# Fitting a nanobody to an oily, charged face of acylphosphatase

The target was a bacterial acylphosphatase, and the site posed a mixed chemical problem. A helix presented two phenylalanines and a leucine among arginines and a glutamate, with loops offering backbone groups on either side. A binder had to cover the nonpolar surface without stranding the charges beside it.

Target sequence: MQDGPRTSLQARIQGRVQGVGFRFFVLREARGLGLTGTVANRPDGSVEVKAAGGREALEELLGRLRRGPTLSRVDHVEVQWDIPLPDMSEFTIEF

Starting nanobody: QVQLQESGGGLVQAGGSLRLSCAASGNISSSDDVGWYRQAPGKEREFVAAILPGDLTFYADSVKGRFTISRDNAKNTVYLQMNSLKPEDTAVYYCASDYGKYWGQGTQVTVSS

Numbering is sequential along each chain, not by an antibody scheme. Every structure and outcome here came from computation, not an assay.

In the starting model, the nanobody's CDRs gathered around target F24 and R28. Its framework contributed too: E44 and R45 met target R16, F47 lay along target G19 to G21, and Y37, R45 and W103 surrounded target L71. Each step mutated the incumbent, the best design so far, and only an improvement replaced it. All mutations are in the binder.

## Step 1: Y99F + G100P

In CDR3, Y99 lay against target F24, F25, R28 and P69, hydrogen-bonded to R28 and E29, and made backbone hydrogen bonds with T70. Its neighbour G100 only grazed target T70. Owing to Y99F + G100P, the complex was predicted to weaken. No reliable docking emerged. One mutation removed a hydroxyl and the other constrained the backbone, and this step alone could not separate them.

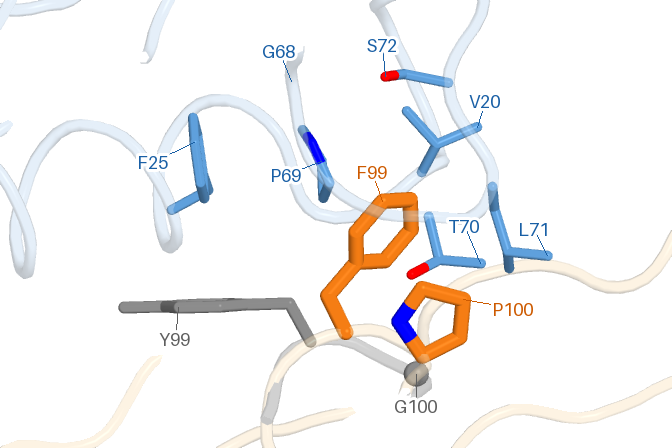
Y99F + G100P overlaid on the earlier pose near target F25, P69 and T70, with old side chains gray, new ones orange and target residues blue. Here and below, any dashes link polar atoms that lie close in one sampled model; only those that persist from model to model count as bonds in the text.

## Step 2: D33V

D33, in CDR1, touched target F24 and formed a salt bridge with target R28. The D33V binder was predicted to perform like the incumbent. Valine contacted both residues and binder P53 reached R28, while Y99 lost hydrogen bonds to target R28 and T70. Nonpolar contact may have offset the missing charge pair.

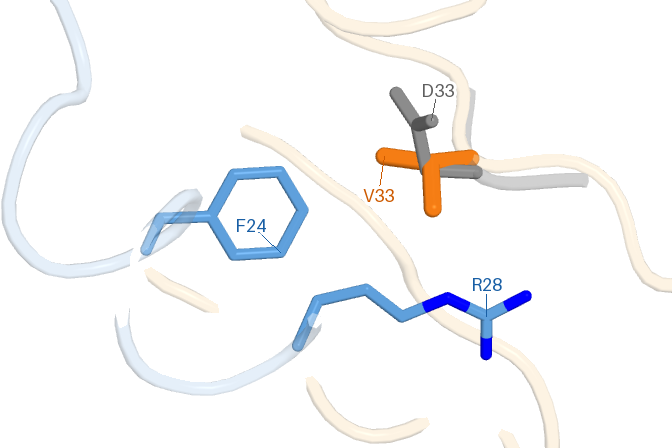
D33V beside target F24 and R28.

## Step 3: D32Y

The adjacent D32 merely brushed target R28. Upon D32Y, the modelled complex formed as readily as before. The tyrosine found no lasting partner. Binder P53 gained contact with target R28, but D33 left target F24 and Y99 lost its hydrogen bonds to target R28 and E29, an early suggestion that those bonds were dispensable.

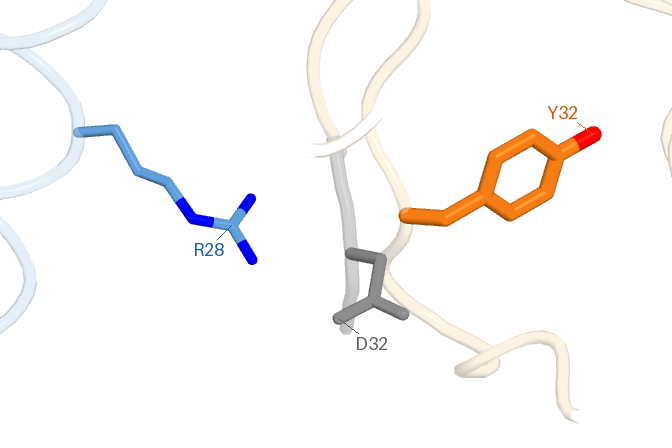
D32Y with target R28.

## Step 4: L52Y

L52, in CDR2, rested against target F24 and R28. With L52Y, the binder was predicted to bind less tightly. Its placement became uncertain, plausibly because the space beside the helix could not take an aromatic ring.

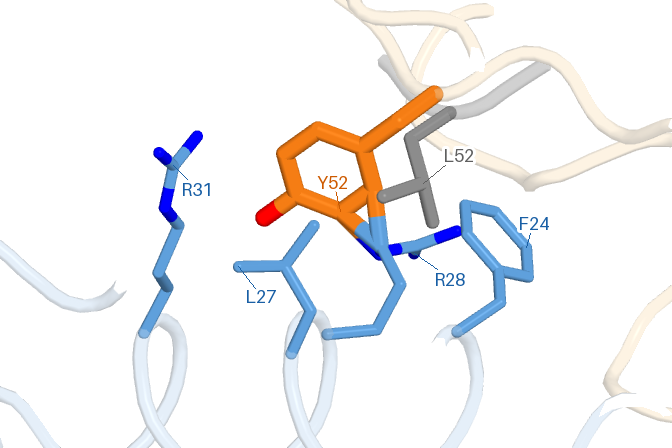
L52Y among target F24, L27, R28 and R31.

## Step 5: G100H

G100 had only its glancing contact with target T70. Owing to G100H, the predicted complex weakened, and no convincing arrangement was found. Glycine can matter without touching much: it permits close approaches and backbone angles that other residues disfavor, and histidine may have denied CDR3 either.

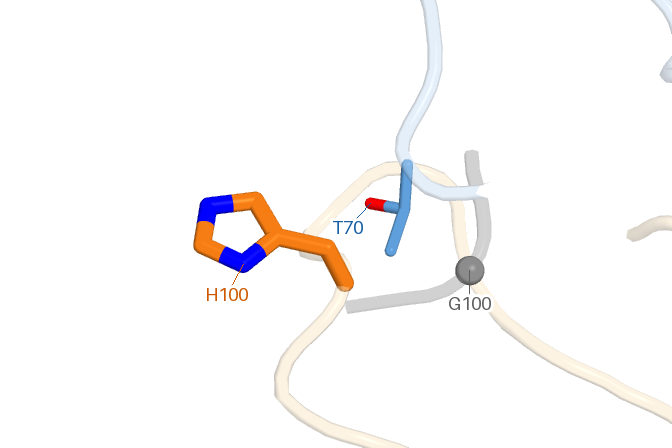
G100H overlaid on the earlier pose beside target T70.

## Step 6: Y99E

The Y99 ring sat among target F24, F25, R28 and P69, with a hydrogen bond to E29. The Y99E binder was predicted to underperform the incumbent and had no well-defined position. Glutamate might have paired with target R28, but it probably suffered from losing the ring and bringing a negative charge near target E29.

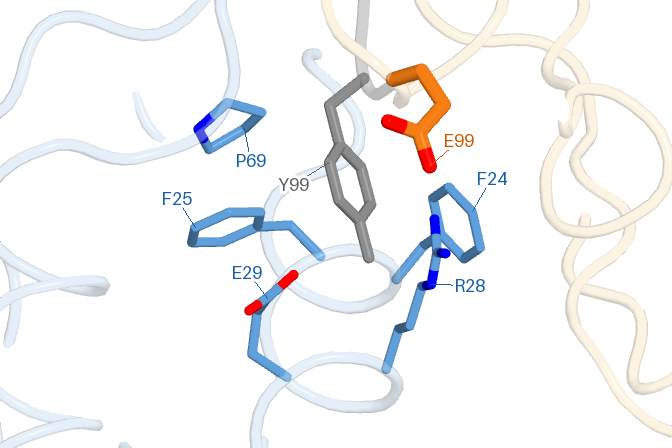
Y99E overlaid on the earlier pose among target F24, F25, R28, E29 and P69.

## Step 7: D32V

D32 lay at the fringe of target R28. Upon D32V, the complex was predicted to form just as readily. Valine made the same faint contact, and binder Y99 lost its hydrogen bond to R28. Having accepted both tyrosine and valine, position 32 looked peripheral.

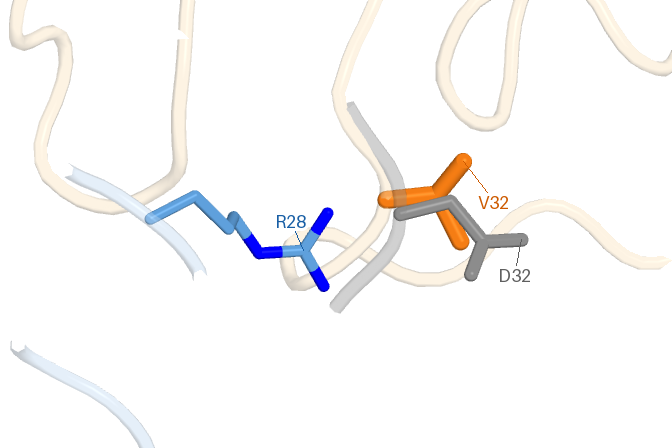
D32V near target R28.

## Step 8: F58E + G100F

F58, in CDR2, leaned on target F24 and I93, while G100 skimmed target T70. With F58E + G100F, the modelled binder held less tightly and could not be placed reliably. A carboxylate against a nonpolar patch and a ring in place of glycine were both plausible causes, and the pair did not distinguish them.

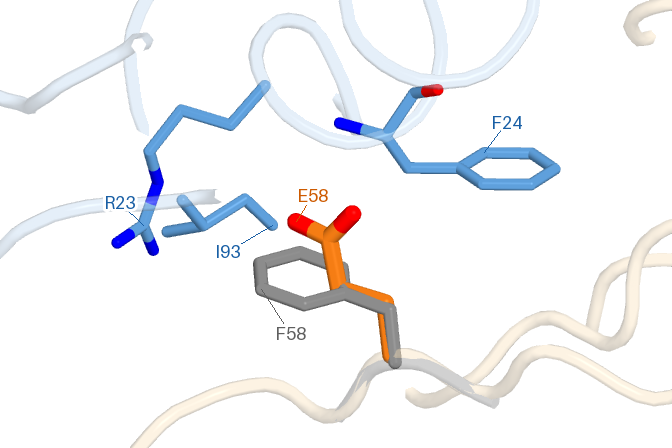
F58E overlaid on the earlier pose near target R23, F24 and I93.

## Step 9: D33G

D33 bridged to target R28 and contacted target F24. Owing to D33G, the complex was expected to weaken, and the model settled on no clear docking. Since valine had been tolerated, lost charge was an unlikely sole explanation. Position 33 seemed to need a side chain, whether to fill space or to steady CDR1.

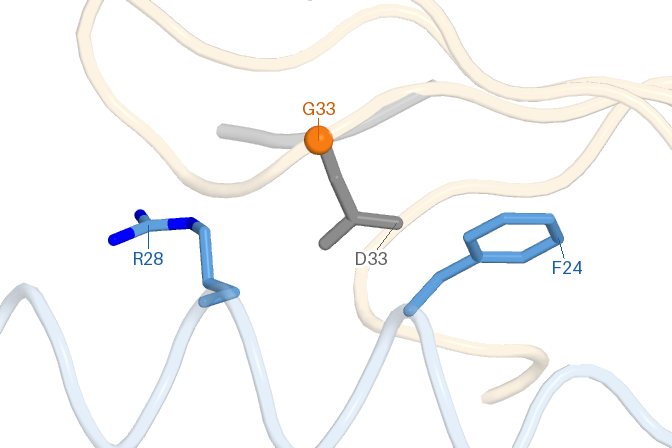
D33G beside target F24 and R28.

## Step 10: A50V + G100T

A50, in CDR2, touched target F24, and G100 lay just within reach of target T70. The A50V + G100T binder fell short of the incumbent in the prediction, with no dependable binding geometry. Both mutations added a branched side chain where there had been little or none. The G100H result made threonine suspect, but valine was never tested alone.

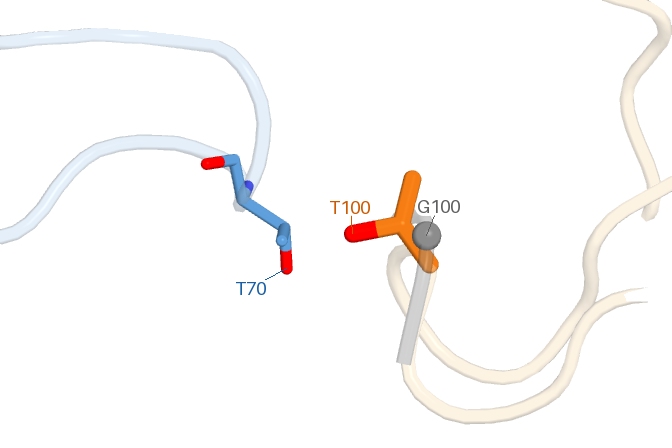
G100T overlaid on the earlier pose beside target T70.

## Step 11: L56I

L56, in CDR2, lay against target L27. Upon L56I, the computed complex formed about as readily. Isoleucine gave up L27 and only brushed target R31, so this particular leucine pairing apparently contributed little.

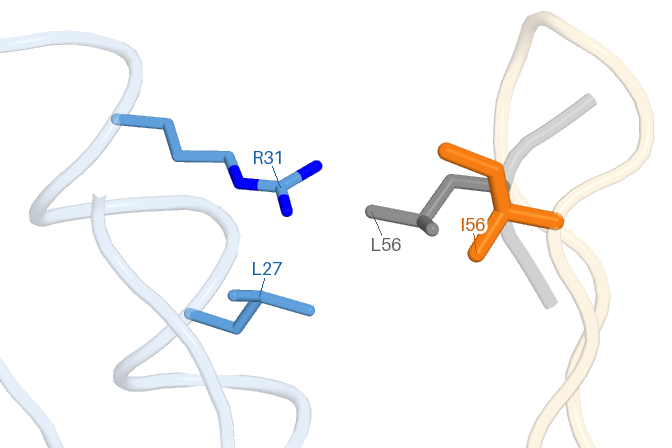
L56I near target L27 and R31.

## Step 12: Y99H

Y99 combined ring contacts to target F24, F25, R28 and P69 with hydrogen bonds to R28, E29 and T70. With Y99H, the binder was predicted to bind just as tightly. Histidine kept F24, F25 and R28, including a hydrogen bond to the arginine, but lost the rest, and binder S31 lost its backbone bond to target R28. Set against glutamate, this suggested that a flat ring was the main requirement.

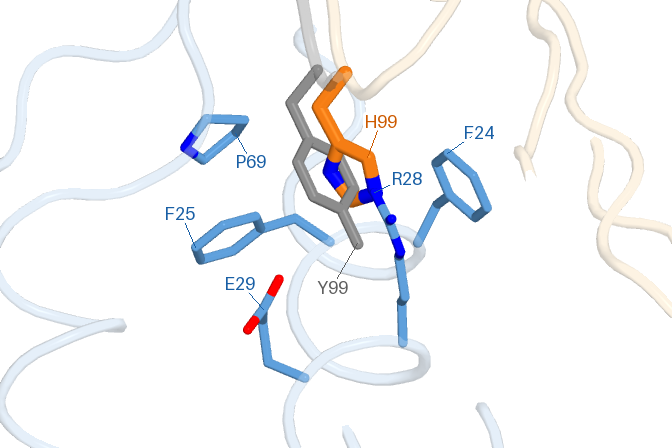
Y99H among target F24, F25, R28, E29 and P69.

## Step 13: G100I

G100 still made only marginal contact with target T70. Owing to G100I, the modelled complex weakened and lacked a trustworthy orientation. An aliphatic residue had now fared like histidine, which pointed to size or backbone shape more than polarity.

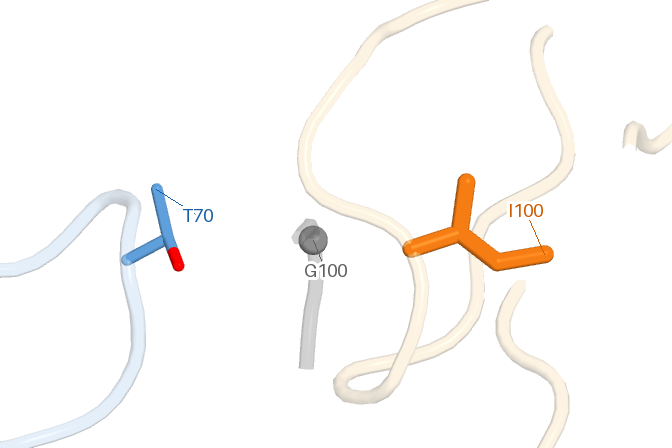
G100I overlaid on the earlier pose beside target T70.

## Step 14: Y99F

Y99 offered target F24, F25, R28 and P69 its ring, hydrogen-bonded to R28 and E29, and held T70 through the backbone. The Y99F binder was predicted to outperform the incumbent by a wide margin, and replaced it.

Phenylalanine kept F24, F25, R28 and the T70 backbone bonds, while the P69 contact and the bonds to R28 and E29 disappeared. Binder D98 gained a salt bridge with target R28, and G100 a backbone hydrogen bond to target T70. Binder S31 lost its bond to R28, and D33 and A50 slipped off target F24.

A partly buried hydroxyl must repay the cost of shedding water, and this one may not have done so; without it, CDR3 seemingly seated better. The result also implicated G100P in the step 1 loss.

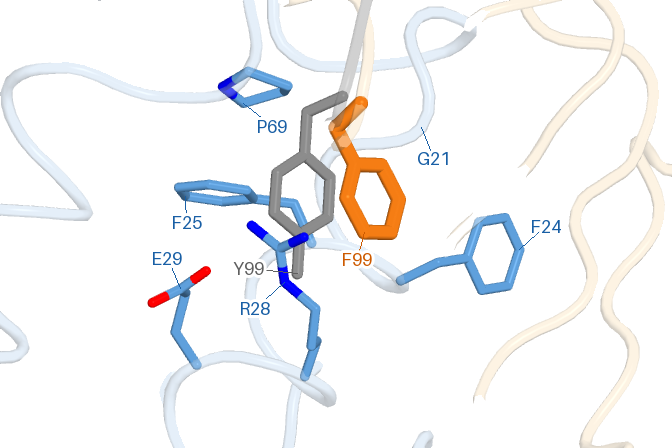
Y99F among target F24, F25, R28, E29 and P69.

## Step 15: G100Q

In the new incumbent, G100 made a backbone hydrogen bond to target T70. Upon G100Q, the complex was predicted to form far less readily, and no credible docking remained. Even a flexible polar side chain was rejected, consistent with a turn that needed glycine.

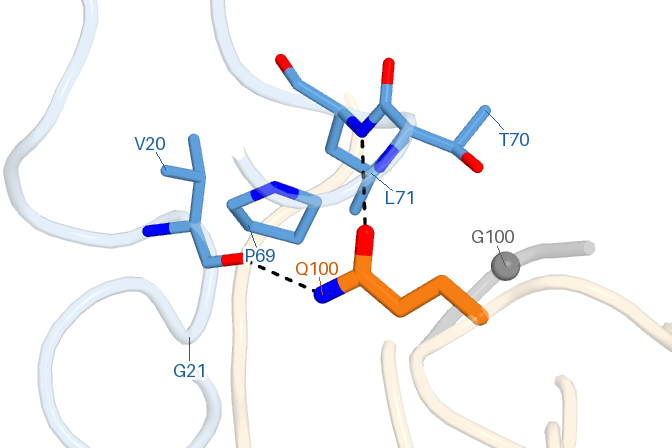
G100Q near target P69, T70 and L71.

## Step 16: P53D

P53, in CDR2, had no persistent contact with the target. With P53D, the binder was expected to bind less tightly. Aspartate made no steady contact either, so the contacts did not explain the loss. Proline may have helped shape the loop.

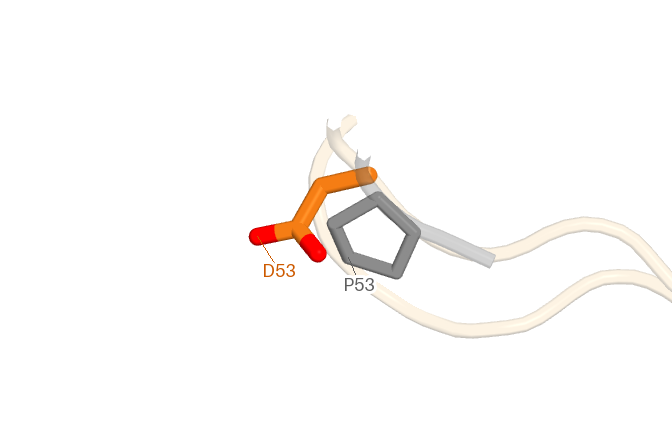
P53D, with no target residue close enough to be drawn.

## Step 17: L52D

By now L52 only grazed target F24 and R28. Owing to L52D, the predicted complex strengthened, and this variant became the incumbent.

Aspartate lay against target R28 and formed a salt bridge with it, while binder D98 lost its own. Binder A50 and L56 gained target F24 as F47 left it, and F58 exchanged target L27 for R23. Given the tyrosine result, a shorter, polar side chain may have let CDR2 settle against the helix, with the charge a possible bonus.

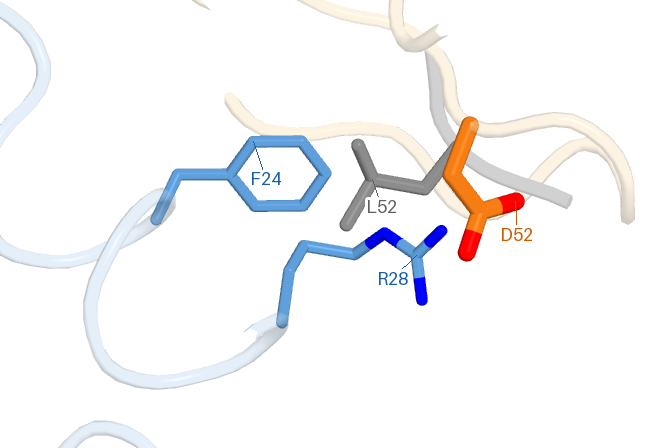
L52D beside target F24 and R28.

## Step 18: I28S + D52S

Binder I28, in CDR1, had no stable target contact, while D52 was salt-bridged to target R28. The I28S + D52S binder was predicted to outperform the incumbent, and both mutations were carried forward.

Binder S28 also stayed clear of the target. S52 still touched target R28, without a salt bridge, and L56 regained target L27. Neither mutation could be credited alone, but the design evidently did not require a charge at 52, which fitted the idea that small size mattered more.

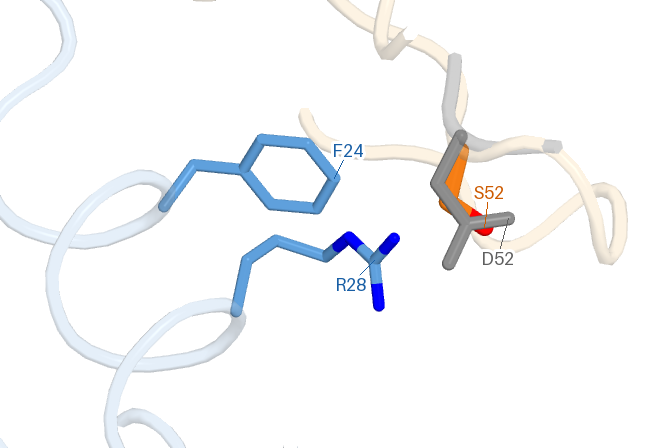
D52S beside target F24 and R28.

## Step 19: F58Y

F58 now nestled among target R23, F24, I93 and F95. Upon F58Y, the modelled complex formed far less readily. Tyrosine kept F24 and I93 and hydrogen-bonded to R23, but lost F95. The hydroxyl probably fitted poorly in this largely nonpolar niche, and, as at position 99, a hydrogen bond did not guarantee a better prediction.

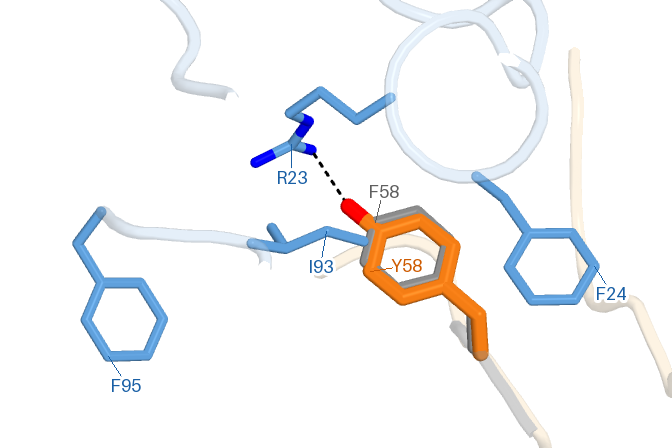
F58Y among target R23, F24, I93 and F95.

## What this target wants

The best design was that of step 18, carrying I28S + L52S + Y99F relative to the start. It had a confidently modelled interface and was predicted to bind far better than the starting nanobody.

Final sequence: QVQLQESGGGLVQAGGSLRLSCAASGNSSSSDDVGWYRQAPGKEREFVAAISPGDLTFYADSVKGRFTISRDNAKNTVYLQMNSLKPEDTAVYYCASDFGKYWGQGTQVTVSS

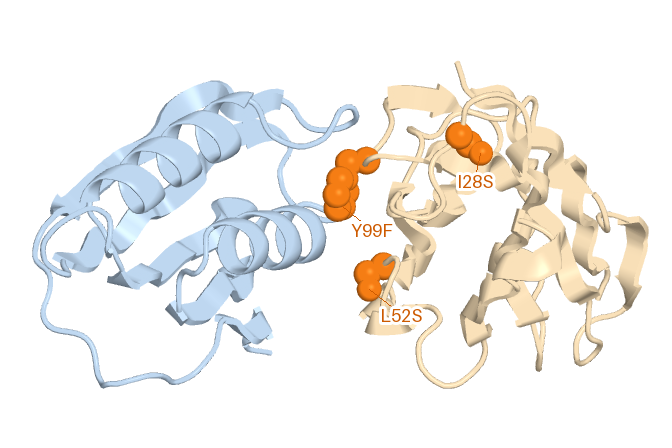
The final complex, with the target pale blue, the binder pale orange and the side chains that differ from the start as orange spheres.

The predictions favored two phenylalanines around target F24: binder F99, also against target F25, R28 and P69, and binder F58, also against target R23, I93 and F95. Tyrosine was far poorer at both positions despite its hydrogen bonds. They also favored glycine at 100, where the CDR3 backbone met target T70; every variant that replaced it fared worse.

Beside target R28, the models preferred a small polar residue at binder 52 and some side chain at 33, where valine matched aspartate. Binder 32 and 56 tolerated the changes tried, whereas proline at 53 did better than aspartate. The framework contacts with target R16, G19 to G21 and L71 persisted but were never tested by mutation.

The predictions thus favored close fit over added polar bonds, and argued against a hydroxyl on either ring, glutamate at 99, aromatic bulk at 52, glycine at 33 and a side chain at 100.